# Designing an antibody Fv against ribosome hibernation promoting factor

The target is ribosome hibernation promoting factor from a candidate division Zixibacteria bacterium.

Target sequence: MELRITGRRLDLTPEIKDYAETAVAGLDRFFDKIIDTHLILEVEKHRMRAELSVSVHGQQLIAHAETDDLYISIDDVVDKMQRQLKKYNAKMKDYRGMTDEEKKNLAMKLTEEIRENQDQL

Starting heavy (HC) and light (LC) chains, each numbered sequentially: VH: QVQLKQSDAELVKPGASVKISCKASGYGFNRFGMHWVKQKPEQGLDWIGYIMPKRGKTKYNEKFKDKVTLTADKSSSTASMHLNSLTSEDSAVYFCKRTDVFHYYWGQGTTLTVSS VL: DILMTQSHKFMSTSVGDRVSITCKASQDVGTTLAWYQQKPGRSPKVLIYSASSRKTGVPDRFTGSGSGTDFTLTISNVQSEDLTDYFCQQEEKWPLTFGVGTKLELK

All structures and binding effects described here are computed, not measured.

## 1. HC V101I and F102D

What happens when CDR-H3 receives V101I and F102D together?

Result: Predicted affinity falls, so the starting design stays. Ile101 keeps valine's contacts with target Leu10 and Leu70 and adds Met48. Asp102, however, loses phenylalanine's packing against target Val43 and Met48. A charge probably suits this hydrophobic patch poorly, though neither mutation is tested alone.

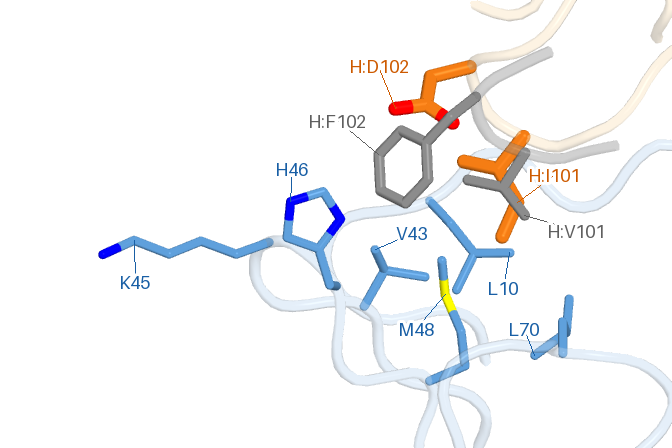
HC V101I and F102D near target Leu10, Val43, Met48 and Leu70, with old side chains gray, new ones orange and target residues blue. Dashes in these pictures mark polar contacts in a single prediction; the description keeps to bonds found in a majority of the models.

## 2. HC F32Y and D100H

How does F32Y in CDR-H1 fare alongside D100H in CDR-H3?

Result: The pair comes out ahead in the prediction, and both are kept. Tyr32 retains the packing on target Asp69 and Tyr71 and adds a hydrogen bond to Asp69. His100 rests against target Leu70 and Tyr71, whereas aspartate had no steady partner. Either mutation, or both, could explain the gain.

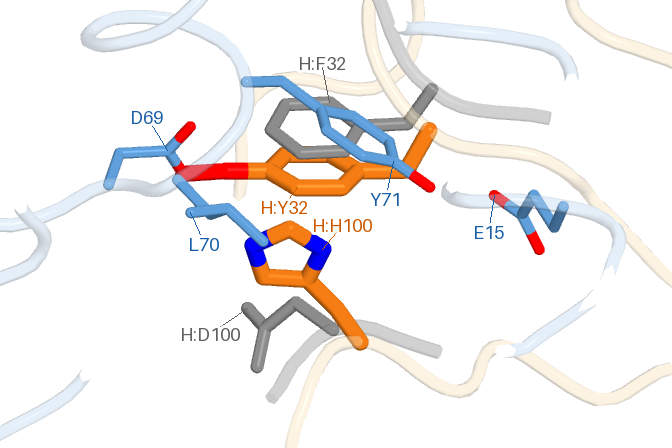
HC F32Y and D100H with target Glu15, Asp69, Leu70 and Tyr71.

## 3. LC W94L

What does W94L do in CDR-L3?

Result: It is expected to enhance affinity and joins the best design so far. Tryptophan touched target Pro14 and Glu15 and hydrogen-bonded to Asp18, while leucine touches only Pro14. HC Lys54 also loses its salt bridge to target Asp75. These losses do not explain the improvement; perhaps a smaller residue fits more easily beside the helix.

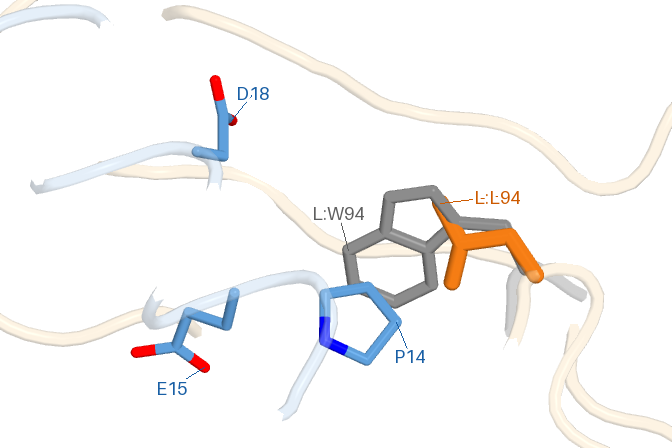
LC W94L with target Pro14, Glu15 and Asp18.

## 4. LC S50H and K93W

What follows from combining S50H in CDR-L2 with K93W in CDR-L3?

Result: The variant comes out far behind in the prediction and is dropped. Ser50 hydrogen-bonded to target Asp11, and Lys93 only grazed Pro14. The variant cannot be placed reliably on the target, so its contacts are unknown. Either new ring might crowd the interface.

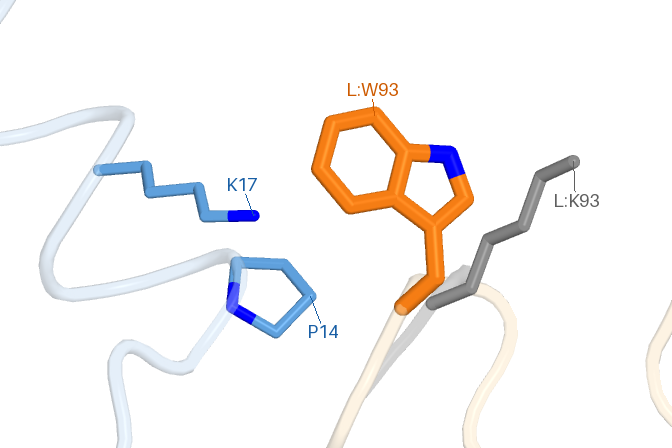
LC K93W near target Pro14 and Lys17, with the variant laid onto the earlier design's pose.

## 5. HC R31L

How does CDR-H1 respond to R31L?

Result: Predicted affinity is lower, and Arg31 stays. Arginine lay against target Tyr19, Tyr71 and Ile72, hydrogen-bonded to Tyr19 and formed a salt bridge with Asp75. Leucine keeps only the Ile72 contact. HC Lys54 regains its bridge to Asp75, but apparently cannot make up for arginine's reach and polar tip.

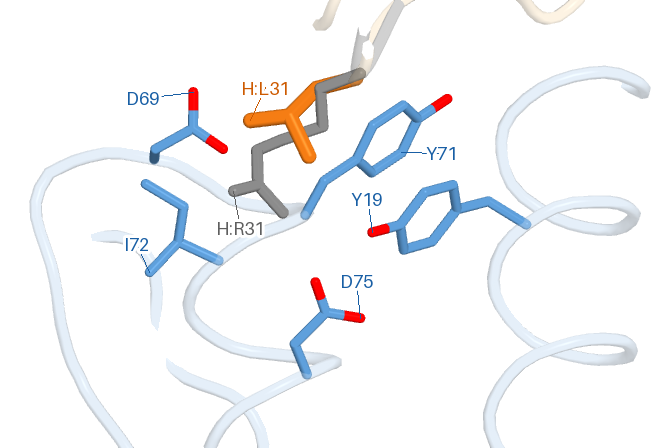
HC R31L with target Tyr19, Tyr71, Ile72 and Asp75.

## 6. HC H100F

Does exchanging one ring for another through H100F matter in CDR-H3?

Result: The mutation is computed to be unfavorable, so His100 remains. Both rings sit against target Leu70 and Tyr71, and the variant even restores the bridge from HC Lys54 to target Asp75. The contacts leave the decline unexplained, although a smaller, more polar ring may suit this spot.

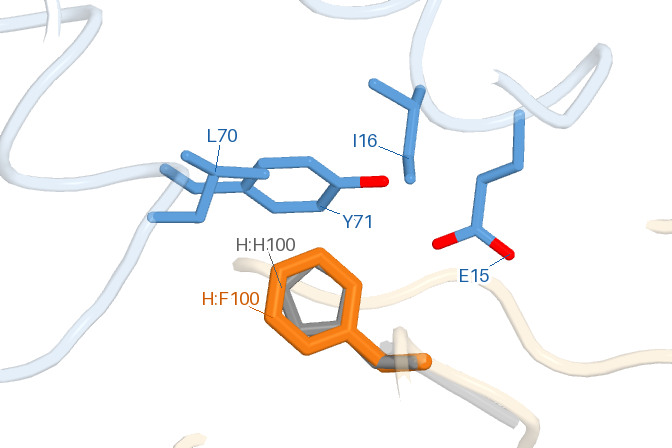
HC H100F with target Glu15, Leu70 and Tyr71.

## 7. HC R31N and G33R

What if CDR-H1 takes both R31N and G33R?

Result: Predicted affinity falls sharply, and neither is kept. No dependable model of the complex emerges. Asparagine lacks the length and charge that Arg31 used to reach target Asp75. Gly33 hydrogen-bonded to target Glu15 through its backbone, an approach that may leave no room for arginine. The two effects cannot be separated.

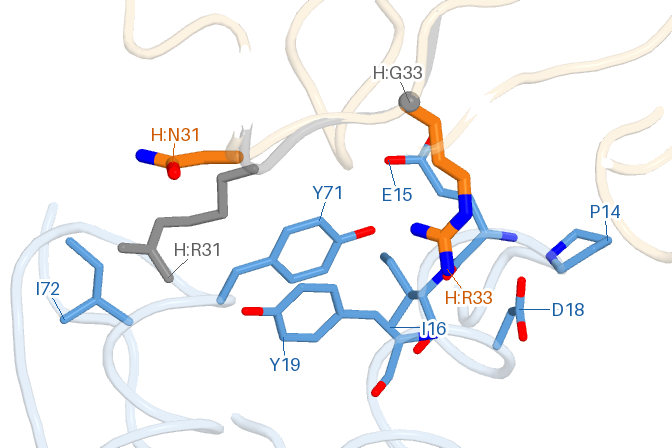
HC R31N and G33R near target Glu15, Tyr19, Tyr71 and Ile72, with the variant laid onto the earlier design's pose.

## 8. LC T32H

What is the effect of T32H in CDR-L1?

Result: It is expected to reduce affinity greatly, so Thr32 stays. Histidine still touches target Asp11, as threonine did, but LC Thr31 loses its hydrogen bond to that residue. HC Arg31 also stops packing on target Tyr19, and HC Phe102 on Met48. The larger side chain may shift the whole binder.

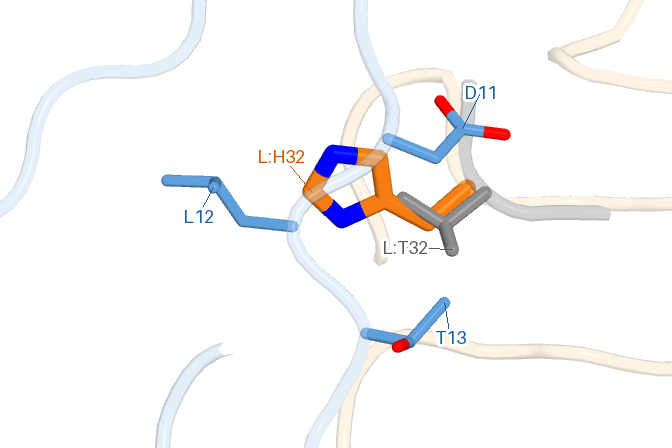
LC T32H with target Asp11, Leu12 and Thr13.

## 9. LC L94P

How does L94P compare in CDR-L3?

Result: Predicted affinity is about the same, and Leu94 is retained. Proline covers target Pro14 as leucine did, suggesting that a compact side chain is enough. A new hydrogen bond from HC Tyr50 to the Pro14 backbone brings no evident advantage.

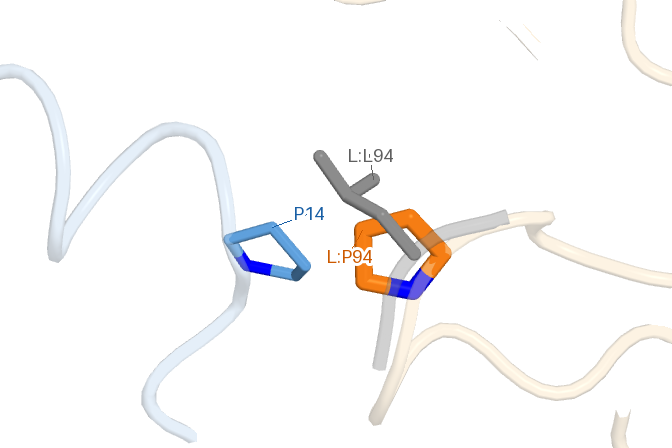
LC L94P beside target Pro14.

## 10. HC G33A and Y50R

What comes of pairing G33A in CDR-H1 with Y50R in CDR-H2?

Result: The pair is computed to be strongly unfavorable and is discarded. Its placement on the target is uncertain. Previously, Gly33 and Tyr50 both met target Glu15, and Tyr50 hydrogen-bonded to Asp18. Arginine might seem suited to these acids, but losing the ring or adding a methyl at position 33 could spoil the fit.

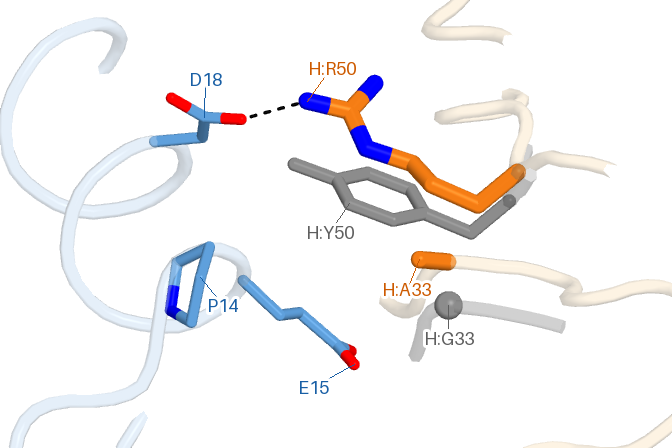
HC G33A and Y50R with target Pro14, Glu15 and Asp18.

## 11. HC K57I

What does K57I bring to CDR-H2?

Result: Predicted affinity rises, and the mutation is carried forward. Lysine made a salt bridge with target Asp18 and a hydrogen bond to Thr22; isoleucine packs against both instead. Nearby, HC Arg55 gains contacts with target Tyr19 and Ala23 and a bridge to Asp75. The benefit may come from the loop settling against the target as well as from isoleucine itself.

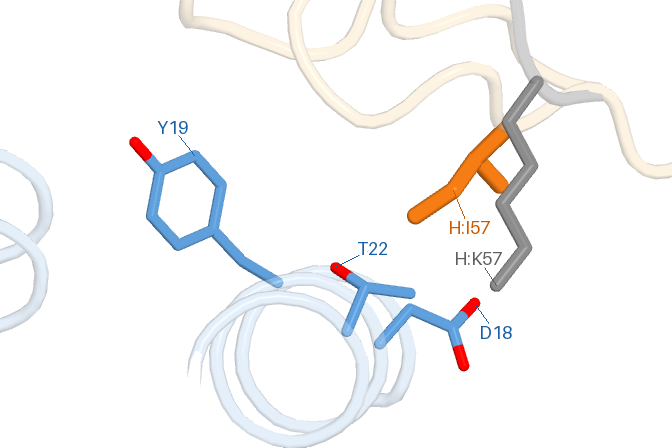
HC K57I with target Asp18, Tyr19 and Thr22.

## 12. HC T58I

How does T58I, at the next position in CDR-H2, perform?

Result: The prediction is essentially level, so Thr58 stays. Neither side chain holds a steady contact with the target, which probably leaves the added hydrophobic surface nothing to bury.

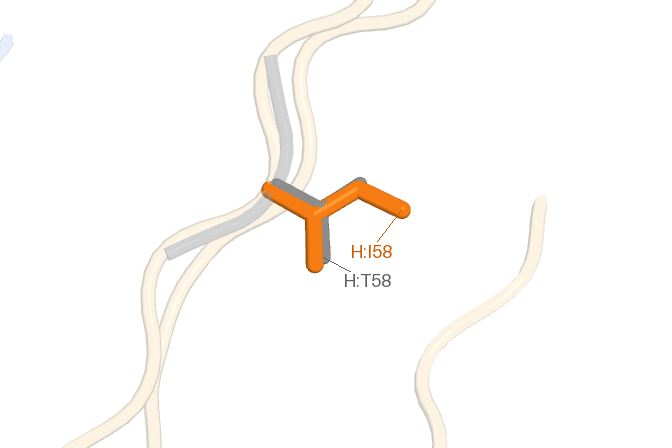
HC T58I, with no target residue close enough to be drawn.

## 13. LC L94T

What happens with a polar residue in CDR-L3, through L94T?

Result: Predicted affinity barely moves, and Leu94 remains. Threonine also rests on target Pro14. With leucine, proline and threonine all comparable, modest size seems to matter more than exact chemistry.

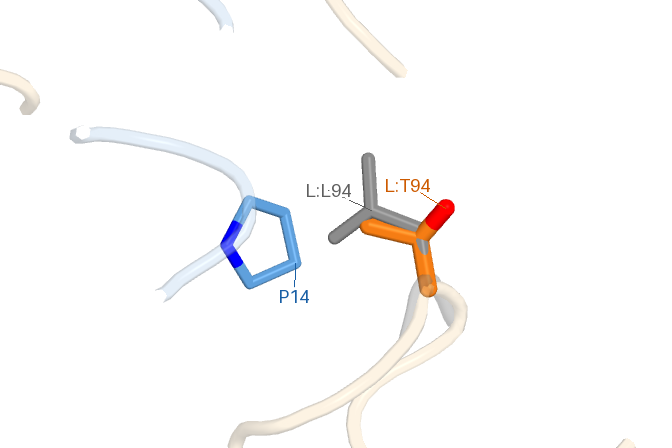
LC L94T beside target Pro14.

## 14. LC E91M

What does removing a charge with E91M do in CDR-L3?

Result: The mutation is computed to be roughly neutral and is not adopted. Glutamate and methionine each only brush target Thr13 and Pro14, probably too lightly for the swap to matter.

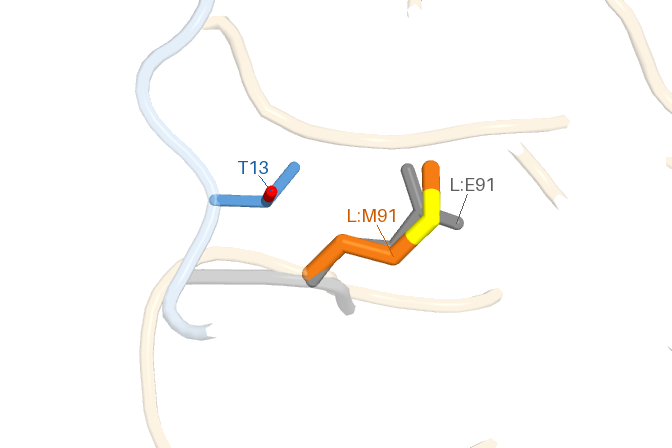
LC E91M near target Thr13.

## What this target wants from a binder

The best design overall carries HC F32Y, K57I and D100H with LC W94L. Its predicted affinity is far higher than at the start, and its interface is modelled with confidence.

Final sequences: VH: QVQLKQSDAELVKPGASVKISCKASGYGFNRYGMHWVKQKPEQGLDWIGYIMPKRGITKYNEKFKDKVTLTADKSSSTASMHLNSLTSEDSAVYFCKRTHVFHYYWGQGTTLTVSS VL: DILMTQSHKFMSTSVGDRVSITCKASQDVGTTLAWYQQKPGRSPKVLIYSASSRKTGVPDRFTGSGSGTDFTLTISNVQSEDLTDYFCQQEEKLPLTFGVGTKLELK

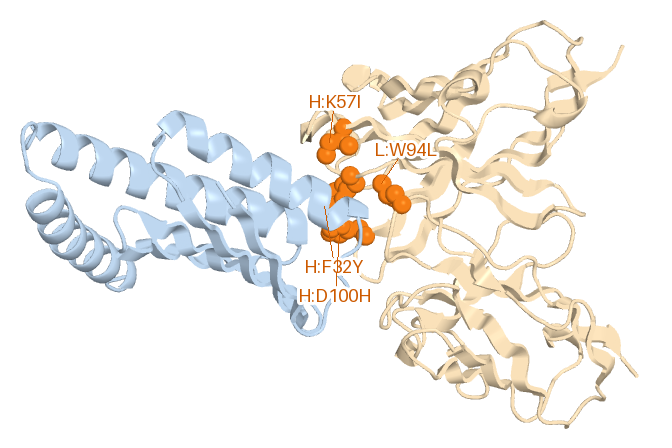
The whole final complex, with the target pale blue, the binder pale orange and side chains that differ from the start as orange spheres.

Along the target helix from Pro14 to Ala23, the predictions favor a modest side chain at LC 94 and isoleucine over lysine at HC 57. HC Gly33 and His35 hydrogen-bond to target Glu15, while HC Tyr50 and Lys59 engage Asp18.

Around target Asp69 to Asp75, they favor HC Tyr32 together with His100, and a long, positive Arg31, which shares Asp75 with HC Arg55. Hydrophobic HC Val101 and Phe102 cover target Leu10, Val43, Met48 and Leu70. Target Asp11 is met by small hydroxyl-bearing residues: LC Thr31, Thr32 and Ser50.

The predictions argue against leucine at HC 31, phenylalanine at HC 100, histidine at LC 32 and tryptophan at LC 94. Charge at HC 102, replacing HC Tyr50, and added bulk at HC 33, LC 50 or LC 93 are also suspect, though these appear only in paired mutations.